The target is a polymerase beta nucleotidyltransferase domain-containing protein from a Candidatus Anoxychlamydiales bacterium.

Target sequence: MDKINIAKELILKEIPDVMAIYIFGSYASQTQGEKSDIDLAILHDKKISKEYLWNLSQKIATKVQLEIDLIDLLEASTVFAFQIINEGKLLYSSDEKNRAIYENSIDSMYLDLNEMRKDIIENIKKRKEVY

Starting minibinder sequence: SPSPEEKERLKQRALNLADRFYASLLKVAAVDPEFSKLLPEMKRKYEELRDAIRRGDKEEVDRIAMEIIAKVPPEFKESLQRYVRYFQVLMAKQ

Backbone model:
């Protein structure tokens, strides 16, 4: 049983109602080495305490003998969540419809941030060009 | 009034917005069988939307975006309506 599947099964055991599990980082881009950290993110319908997730990550790390980064997508910044869902890979999903609703929400919130940044930069340019 | 360079940048932002809008529609189709049946129509409207953006036809851009939203399942409308607001903003700046 590979280390990623062990990690997934431990998450499912501890959080049986998890909506989705994503892998990201080097394992998603296929640039991992044998000792690369395993970067995982979970989607749940409620925020999960940071202490609980840290304890779970350490339990998994002990089992697979690798460092584990375990992210609650509801706690992640919009930019980080956007990167995970669009550049990562889906390992598990129990609710495809609500996952799609979540992903579309993050995509649209990222749009707000990205378009606001572009407008700020363009307004600064206009002020400098006039003055 | 924006310079020719500003108009081209605004047009490119609107085209990128249209591409992201369509990508979001594909996610809806992946989980909604009735909307999935509409994909050929949605692809045609997306192509028409891009053409309207290239022409700077802001009334046509708004009309097409509104027609697409009317077909979107209710649980996805709020997120997808953000694209319509940004089309209106970007086209109005031109």
């Amino acid at each position: 049983m590979d280390k990623i599947n062990i990690a997934k099964e431990l998450i499912l055991k501890e959080i049986p109602d998890v909506m989705a599990i994503y892998i990201f980082g080097s394992y998603a881009s296929q640039t991992q080495g044998e000792k690369s950290d395993i970067d995982l993110a979970i989607l749940h319908d409620k925020k999960i305490s940071k202490e609980y997730l840290w304890n779970l990550s350490q339990k998994i790390a002990t089992k697979v003998q690798l460092e584990i980064d375990l992210i609650d997508l509801l706690e992640a910044s919009t930019v980080f969540a956007f990167q995970i869902i669009n550049e990562g890979k889906l390992l598990y999903s129990s609710d495809e419809k609500n996952r799609a609703i979540y992903e579309n929400s993050i995509d649209s919130m990222y749009l707000d941030l990205n378009e606001m940044r572009k407008d700020i930069i363009e307004n600064i340019k206009k002020r400098k060009e006039v003055y | 009034s924006p310079s020719p360079e500003e108009k081209e940048r605004l047009k490119q932002r609107a085209l990128n917005l249209a591409d992201r809008f369509y990508a979001s529609l594909l996610k809806v189709a992946a989980v909604d069988p009735e909307f999935s049946k509409l994909l050929p129509e949605m692809k045609r409207k997306y192509e028409e939307l891009r053409d309207a953006i290239r022409r700077g036809d802001k009334e046509e851009v708004d009309r097409i975006a509104m027609e697409i939203i009317a077909k979107v399942p209710p649980e996805f409308k709020e997120s997808l309506q953000r694209y319509v607001r940004y089309f209106q903003v970007l086209m109005a700046k031109q």

All structures here come from modelling, and their effects on binding are predicted rather than measured.

What happens when the starting binder takes p.Arg20Gln in helix 1, with p.Glu75Met and p.Phe76Leu in helix 4?

Result: Predicted affinity falls sharply, and no reliable complex emerges. Originally, Arg20 only grazes the target, Glu75 forms a salt bridge with target Lys97, and Phe76 rests against target Ala100, Ile101 and Asn104. Losing the charge pair or the ring could matter, but their effects cannot be separated.

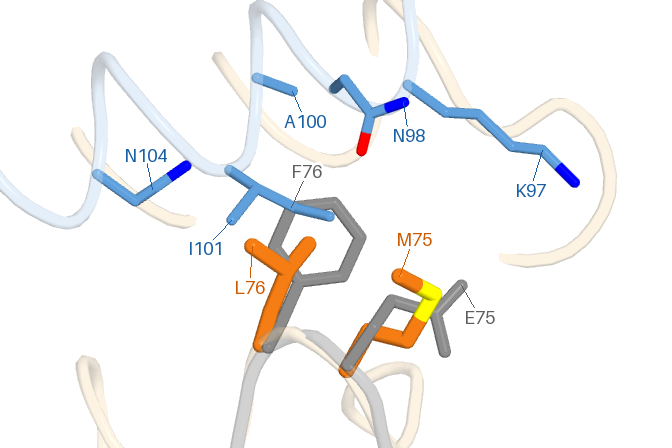
p.Phe76Leu and p.Glu75Met near target Lys97, Ala100 and Ile101, with old side chains gray, new ones orange and target residues blue. These views use one predicted model apiece and draw its polar contacts as dashes; the text goes by what most predictions agree on, which may be fewer bonds.

How does the binder fare with p.Arg20Val and p.Val31Ile in helix 1, plus p.Tyr83Lys in helix 4?

Result: This mutant is a much poorer predicted binder, with no dependable pose. Val31 normally nestles against target Glu96, Lys97 and Ala100, and Tyr83 against target Leu111. A charged lysine may suit that leucine badly, though any of the mutations could be responsible.

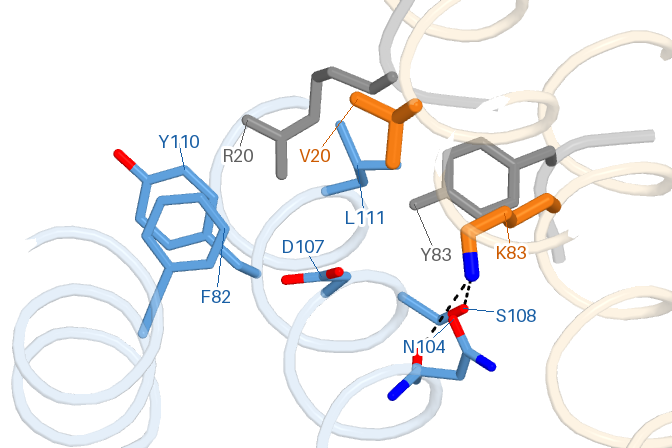
p.Tyr83Lys and p.Arg20Val beside target Asp107, Tyr110 and Leu111.

What about p.Glu6Lys and p.Leu17Tyr in helix 1, with p.Leu90Arg in helix 4?

Result: The combination is computed to be strongly unfavorable, and its placement is uncertain. In the starting binder, Leu17 leans on target Leu111, while Glu6 and Leu90 brush target Lys126 and Glu115, respectively. Tyrosine might crowd Leu111, or the new lysine might repel Lys126.

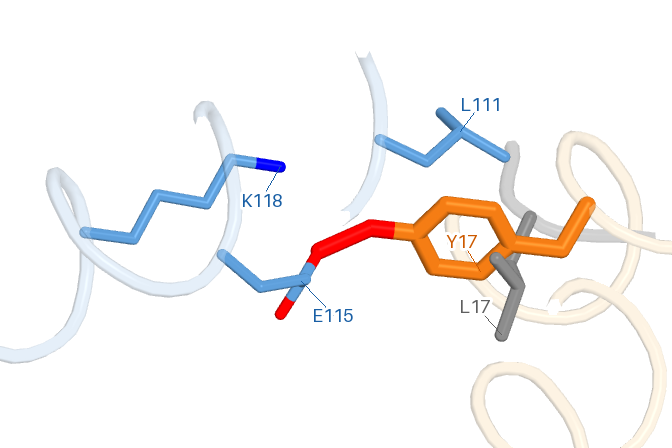
p.Leu17Tyr near target Leu111, Glu115 and Lys118.

What follows from combining p.Arg20Glu and p.Val31Ile with helix 4's p.Tyr86Arg?

Result: Predicted affinity drops steeply, again without a trustworthy pose. Binder Tyr86 lies against target Leu111, Asp112 and Glu115 and hydrogen-bonds to Asp112. Arginine might complement those acids, but this mutant also puts a negative charge at position 20, which sits near target Asp107.

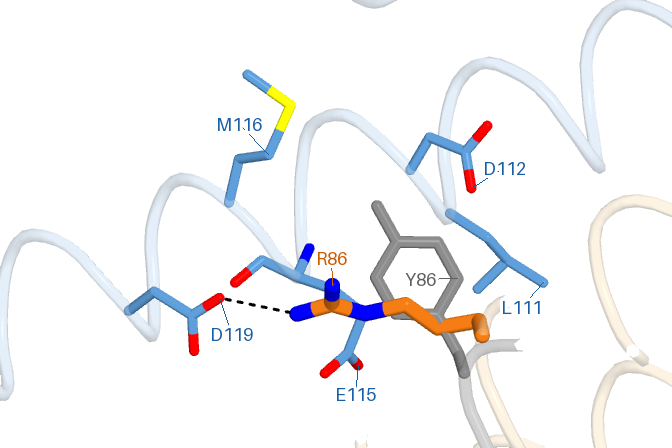
p.Tyr86Arg with target Leu111, Asp112 and Glu115.

How do p.Ser79Pro, p.Arg82Lys and p.Lys93Leu, all in helix 4, affect the binder?

Result: The mutant is a poorer predicted binder. Lys82 keeps arginine's hydrogen bond to target Ser108 and salt bridge to Asp112. Pro79 still touches target Asn104 and adds a backbone hydrogen bond to Ser108. Leu93 trades a salt bridge with target Asp119 for contacts with Ile124 and Arg127. That lost charge pair, or proline straining the helix, may outweigh the gains.

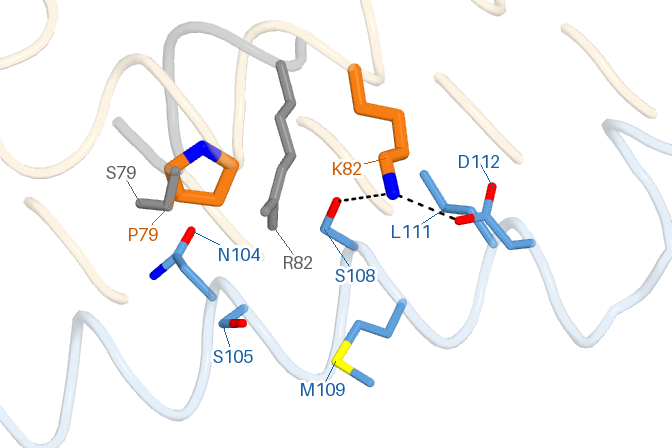
p.Arg82Lys and p.Ser79Pro near target Asn104, Ser108 and Asp112.

What is the effect of p.Ser24Ile in helix 1 alongside p.Lys93Val?

Result: The pair is computed to be highly unfavorable. Ile24 presses against target Asn104, which serine only skimmed, and binder Phe76 loses contact with that residue. Val93 gives up the Asp119 salt bridge and finds no lasting partner. Both bulk at 24 and lost charge at 93 are plausible causes.

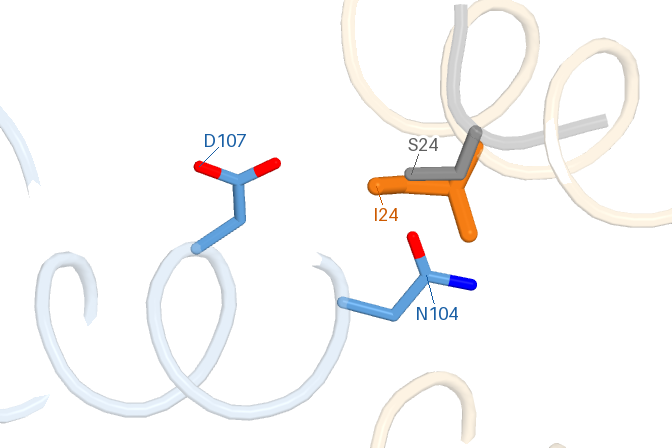
p.Ser24Ile beside target Asn104 and Asp107.

What does p.Ser79Leu do alone?

Result: Predicted affinity falls a long way. Leucine keeps serine's contact with target Asn104, reaches Ser105 and gains a backbone hydrogen bond to Ser108. These contacts do not explain the loss, although a large hydrophobic side chain may fit poorly on so polar a patch.

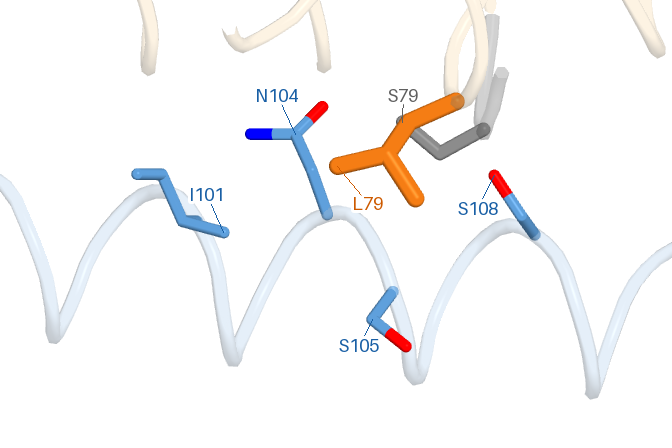
p.Ser79Leu among target Ile101, Asn104, Ser105 and Ser108.

And p.Arg82Leu by itself?

Result: This mutation is computed to be unfavorable. Leucine touches target Ser108 and Asp112 but cannot reproduce arginine's hydrogen bond to the first or salt bridge to the second. Packing alone seems an inadequate substitute.

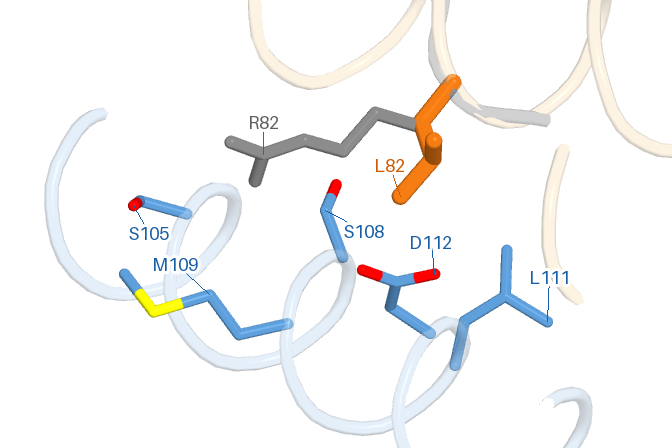
p.Arg82Leu near target Ser108, Met109 and Asp112.

How does the binder respond to p.Phe76Ile?

Result: It becomes a far poorer predicted binder and cannot be placed with confidence. Both residues are hydrophobic, so shape probably matters: branched isoleucine may not cover target Ala100, Ile101 and Asn104 as the flat ring does.

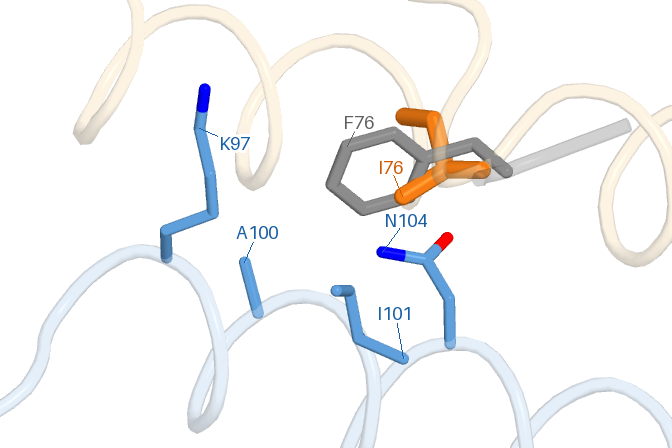
p.Phe76Ile with target Lys97, Ala100, Ile101 and Asn104.

What comes of p.Ser24Glu and p.Ser79Pro, together with p.Asp62Asn in helix 3?

Result: Predicted affinity falls. Glu24 hydrogen-bonds to target Asn104 but brings its negative charge close to Asp107. Pro79 repeats its earlier contacts, and position 62 has no stable target contact either way. Repulsion or helix strain could account for the decline.

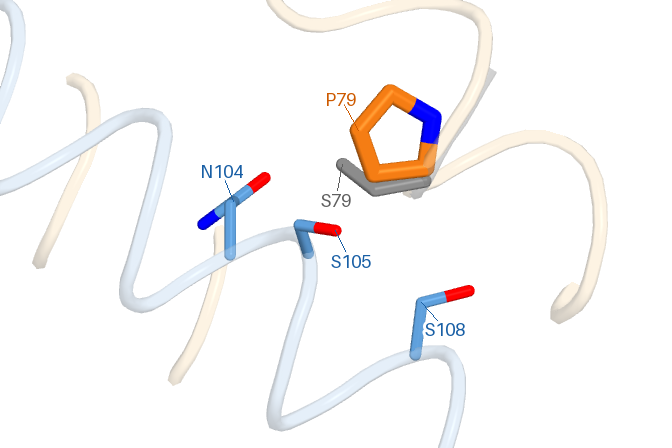
p.Ser79Pro beside target Asn104, Ser105 and Ser108.

What if p.Lys27His in helix 1 accompanies p.Glu75Ile?

Result: The mutant is computed to be very unfavorable and has no convincing pose. Binder Lys27 normally forms salt bridges with target Glu103 and Asp107, and Glu75 with Lys97. Mostly neutral histidine and nonpolar isoleucine would probably sustain none of them.

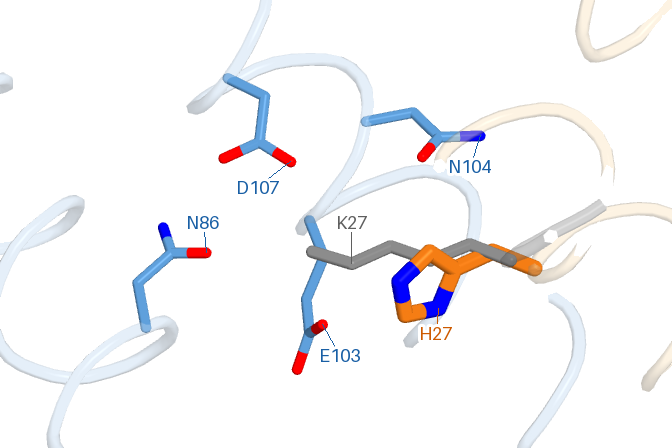
p.Lys27His near target Glu103, Asn104 and Asp107.

Where does p.Tyr86Leu on its own lead?

Result: Predicted affinity rises, making this the best design so far. Leucine still meets target Leu111, Asp112 and Glu115, so tyrosine's hydrogen bond appears dispensable. Binder Ser24 and Ser79 gain backbone hydrogen bonds to target Asn104 and Ser108, respectively, while Leu17 loosens from Leu111 and Phe76 from Asn104. The smaller side chain may let the helices settle differently.

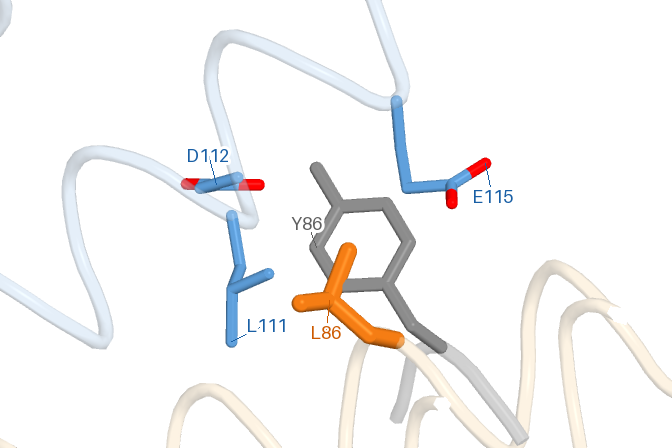
p.Tyr86Leu against target Leu111, Asp112 and Glu115.

With Leu86 in place, what do p.Leu17Ala, p.Tyr83Phe and p.Leu86Ile bring?

Result: This mutant is a better predicted binder and becomes the best design so far. Phe83 adds target Asp107 to tyrosine's contacts with Ser108 and Leu111. Ile86 holds Leu111 and Asp112 but releases Glu115, against which binder Arg13 now rests. Ala17, like the leucine before it, scarcely reaches Leu111. A snugger hydrophobic fit around Leu111 is plausible, but no single mutation can be credited.

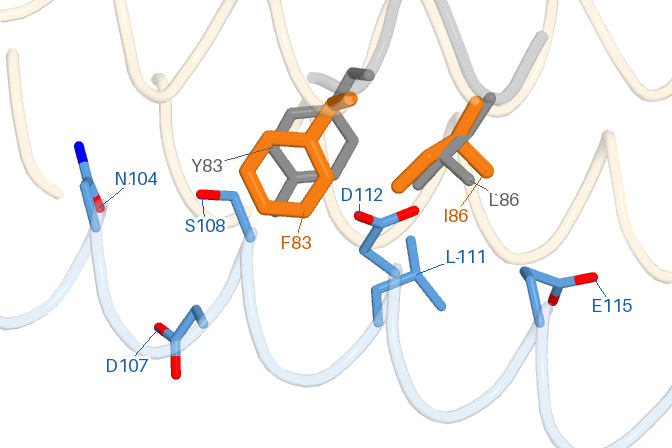
p.Leu86Ile and p.Tyr83Phe around target Asp107, Ser108, Leu111 and Asp112.

What happens when p.Ser24Gly and p.Lys93Arg are added to that design?

Result: The pair is computed to be favorable, and both are carried forward. Gly24 loses serine's side-chain hydrogen bond to target Asn104 but keeps the backbone one. Arg93 preserves the Asp119 salt bridge, while one between binder Arg9 and target Glu122 disappears. The contacts leave the gain unexplained, though glycine might allow a closer approach.

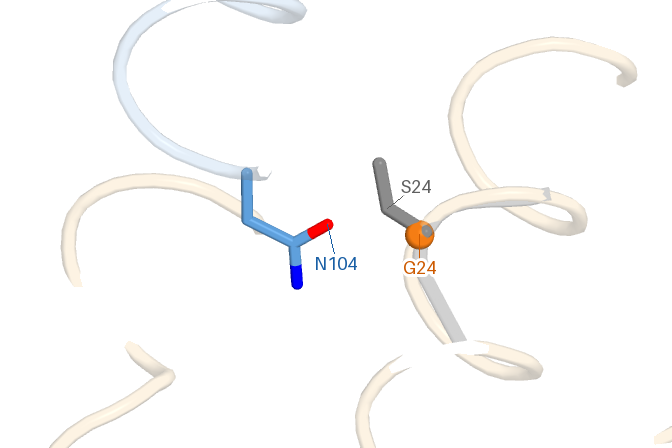
p.Ser24Gly next to target Asn104.

How does the best design so far respond to p.Arg13Asn in helix 1?

Result: Predicted affinity falls markedly. Arginine forms salt bridges with target Glu115 and Asp119, despite the nearby positive Lys118, whereas asparagine offers only a hydrogen bond to Glu115. Binder Arg20 gains contacts, but Lys27, Val31 and Glu75 each lose some packing. Arginine's reach and charge appear to anchor this end of the interface.

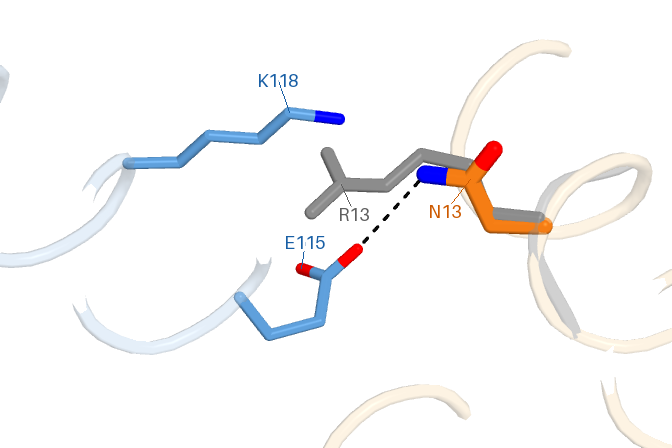
p.Arg13Asn near target Glu115 and Lys118, with the old binder laid onto the new pose.

What do p.Arg20Phe, p.Arg82Trp and p.Phe83Tyr do to the best design so far?

Result: They make a much poorer predicted binder. Phe20 extends beyond target Leu111 to Phe82 and Asp107, but Trp82 loses the hydrogen bond to Ser108 and the contact with Met109, and Tyr83 leaves Asp107. Binder Arg13 also loses its Asp119 salt bridge. The added bulk may shift the binder away from useful polar partners.

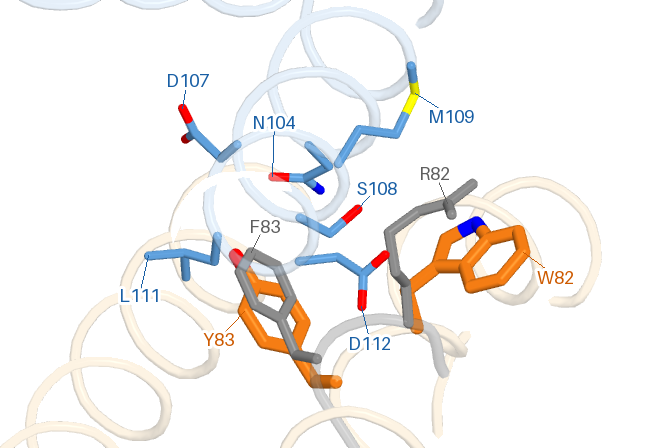
p.Phe83Tyr and p.Arg82Trp near target Asp107, Ser108, Met109 and Leu111.

How does the same design fare with p.Glu75Arg, p.Phe76Ser and p.Ser79Lys?

Result: The set is computed to be strongly unfavorable, yielding no reliable pose. Arg75 would face target Lys97 with a like charge, Ser76 removes the ring covering Ala100 and Ile101, and Lys79 adds bulk near Asn104. Each could contribute.

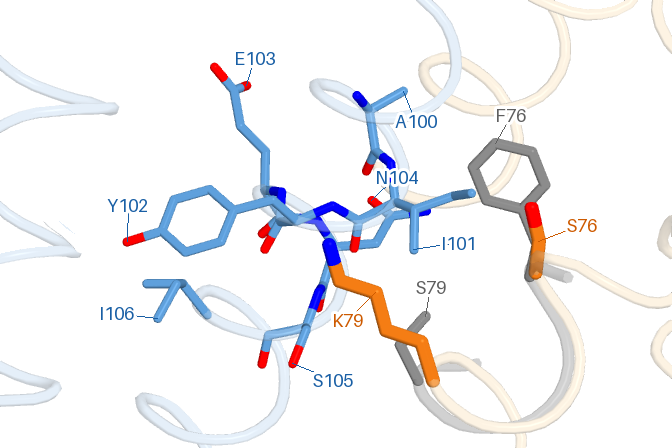
p.Ser79Lys and p.Phe76Ser near target Ala100, Ile101 and Asn104, with the mutant laid onto the earlier design's pose.

The best design overall carries p.Leu17Ala, p.Ser24Gly, p.Tyr83Phe, p.Tyr86Ile and p.Lys93Arg. It is a far better predicted binder than the starting design, with a confidently modelled interface.

Final sequence: SPSPEEKERLKQRALNAADRFYAGLLKVAAVDPEFSKLLPEMKRKYEELRDAIRRGDKEEVDRIAMEIIAKVPPEFKESLQRFVRIFQVLMARQ

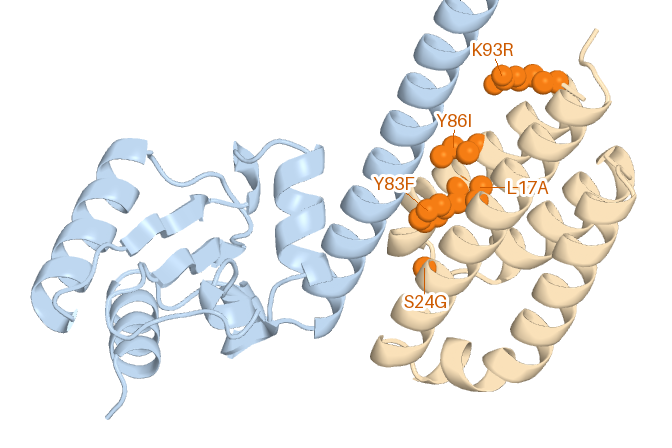
The whole final complex, with the target pale blue, the binder pale orange and side chains that differ from the start as orange spheres.

Against this target, the predictions favor binder helices 1 and 4 presenting hydrophobic patches flanked by complementary charges. Phe76 covers target Ala100 and Ile101, with Val31 nearby, while Phe83 and an aliphatic residue at 86, leucine or isoleucine, meet target Leu111. Among the charges, binder Arg13 pairs with Glu115 and Asp119, lysine or arginine at 93 with Asp119, Lys27 with Glu103 and Asp107, and Glu75 with Lys97. Arg82 supplies a hydrogen bond to target Ser108, and small residues are favored at 24 and 79, beside target Asn104.

Single mutations argue against asparagine at 13, isoleucine at 76, and leucine at 79 or 82. More tentatively, because the evidence comes from combined mutations, the predictions disfavor replacing Arg20, enlarging position 24, putting proline at 79, or removing the charges at 27, 75 and 93.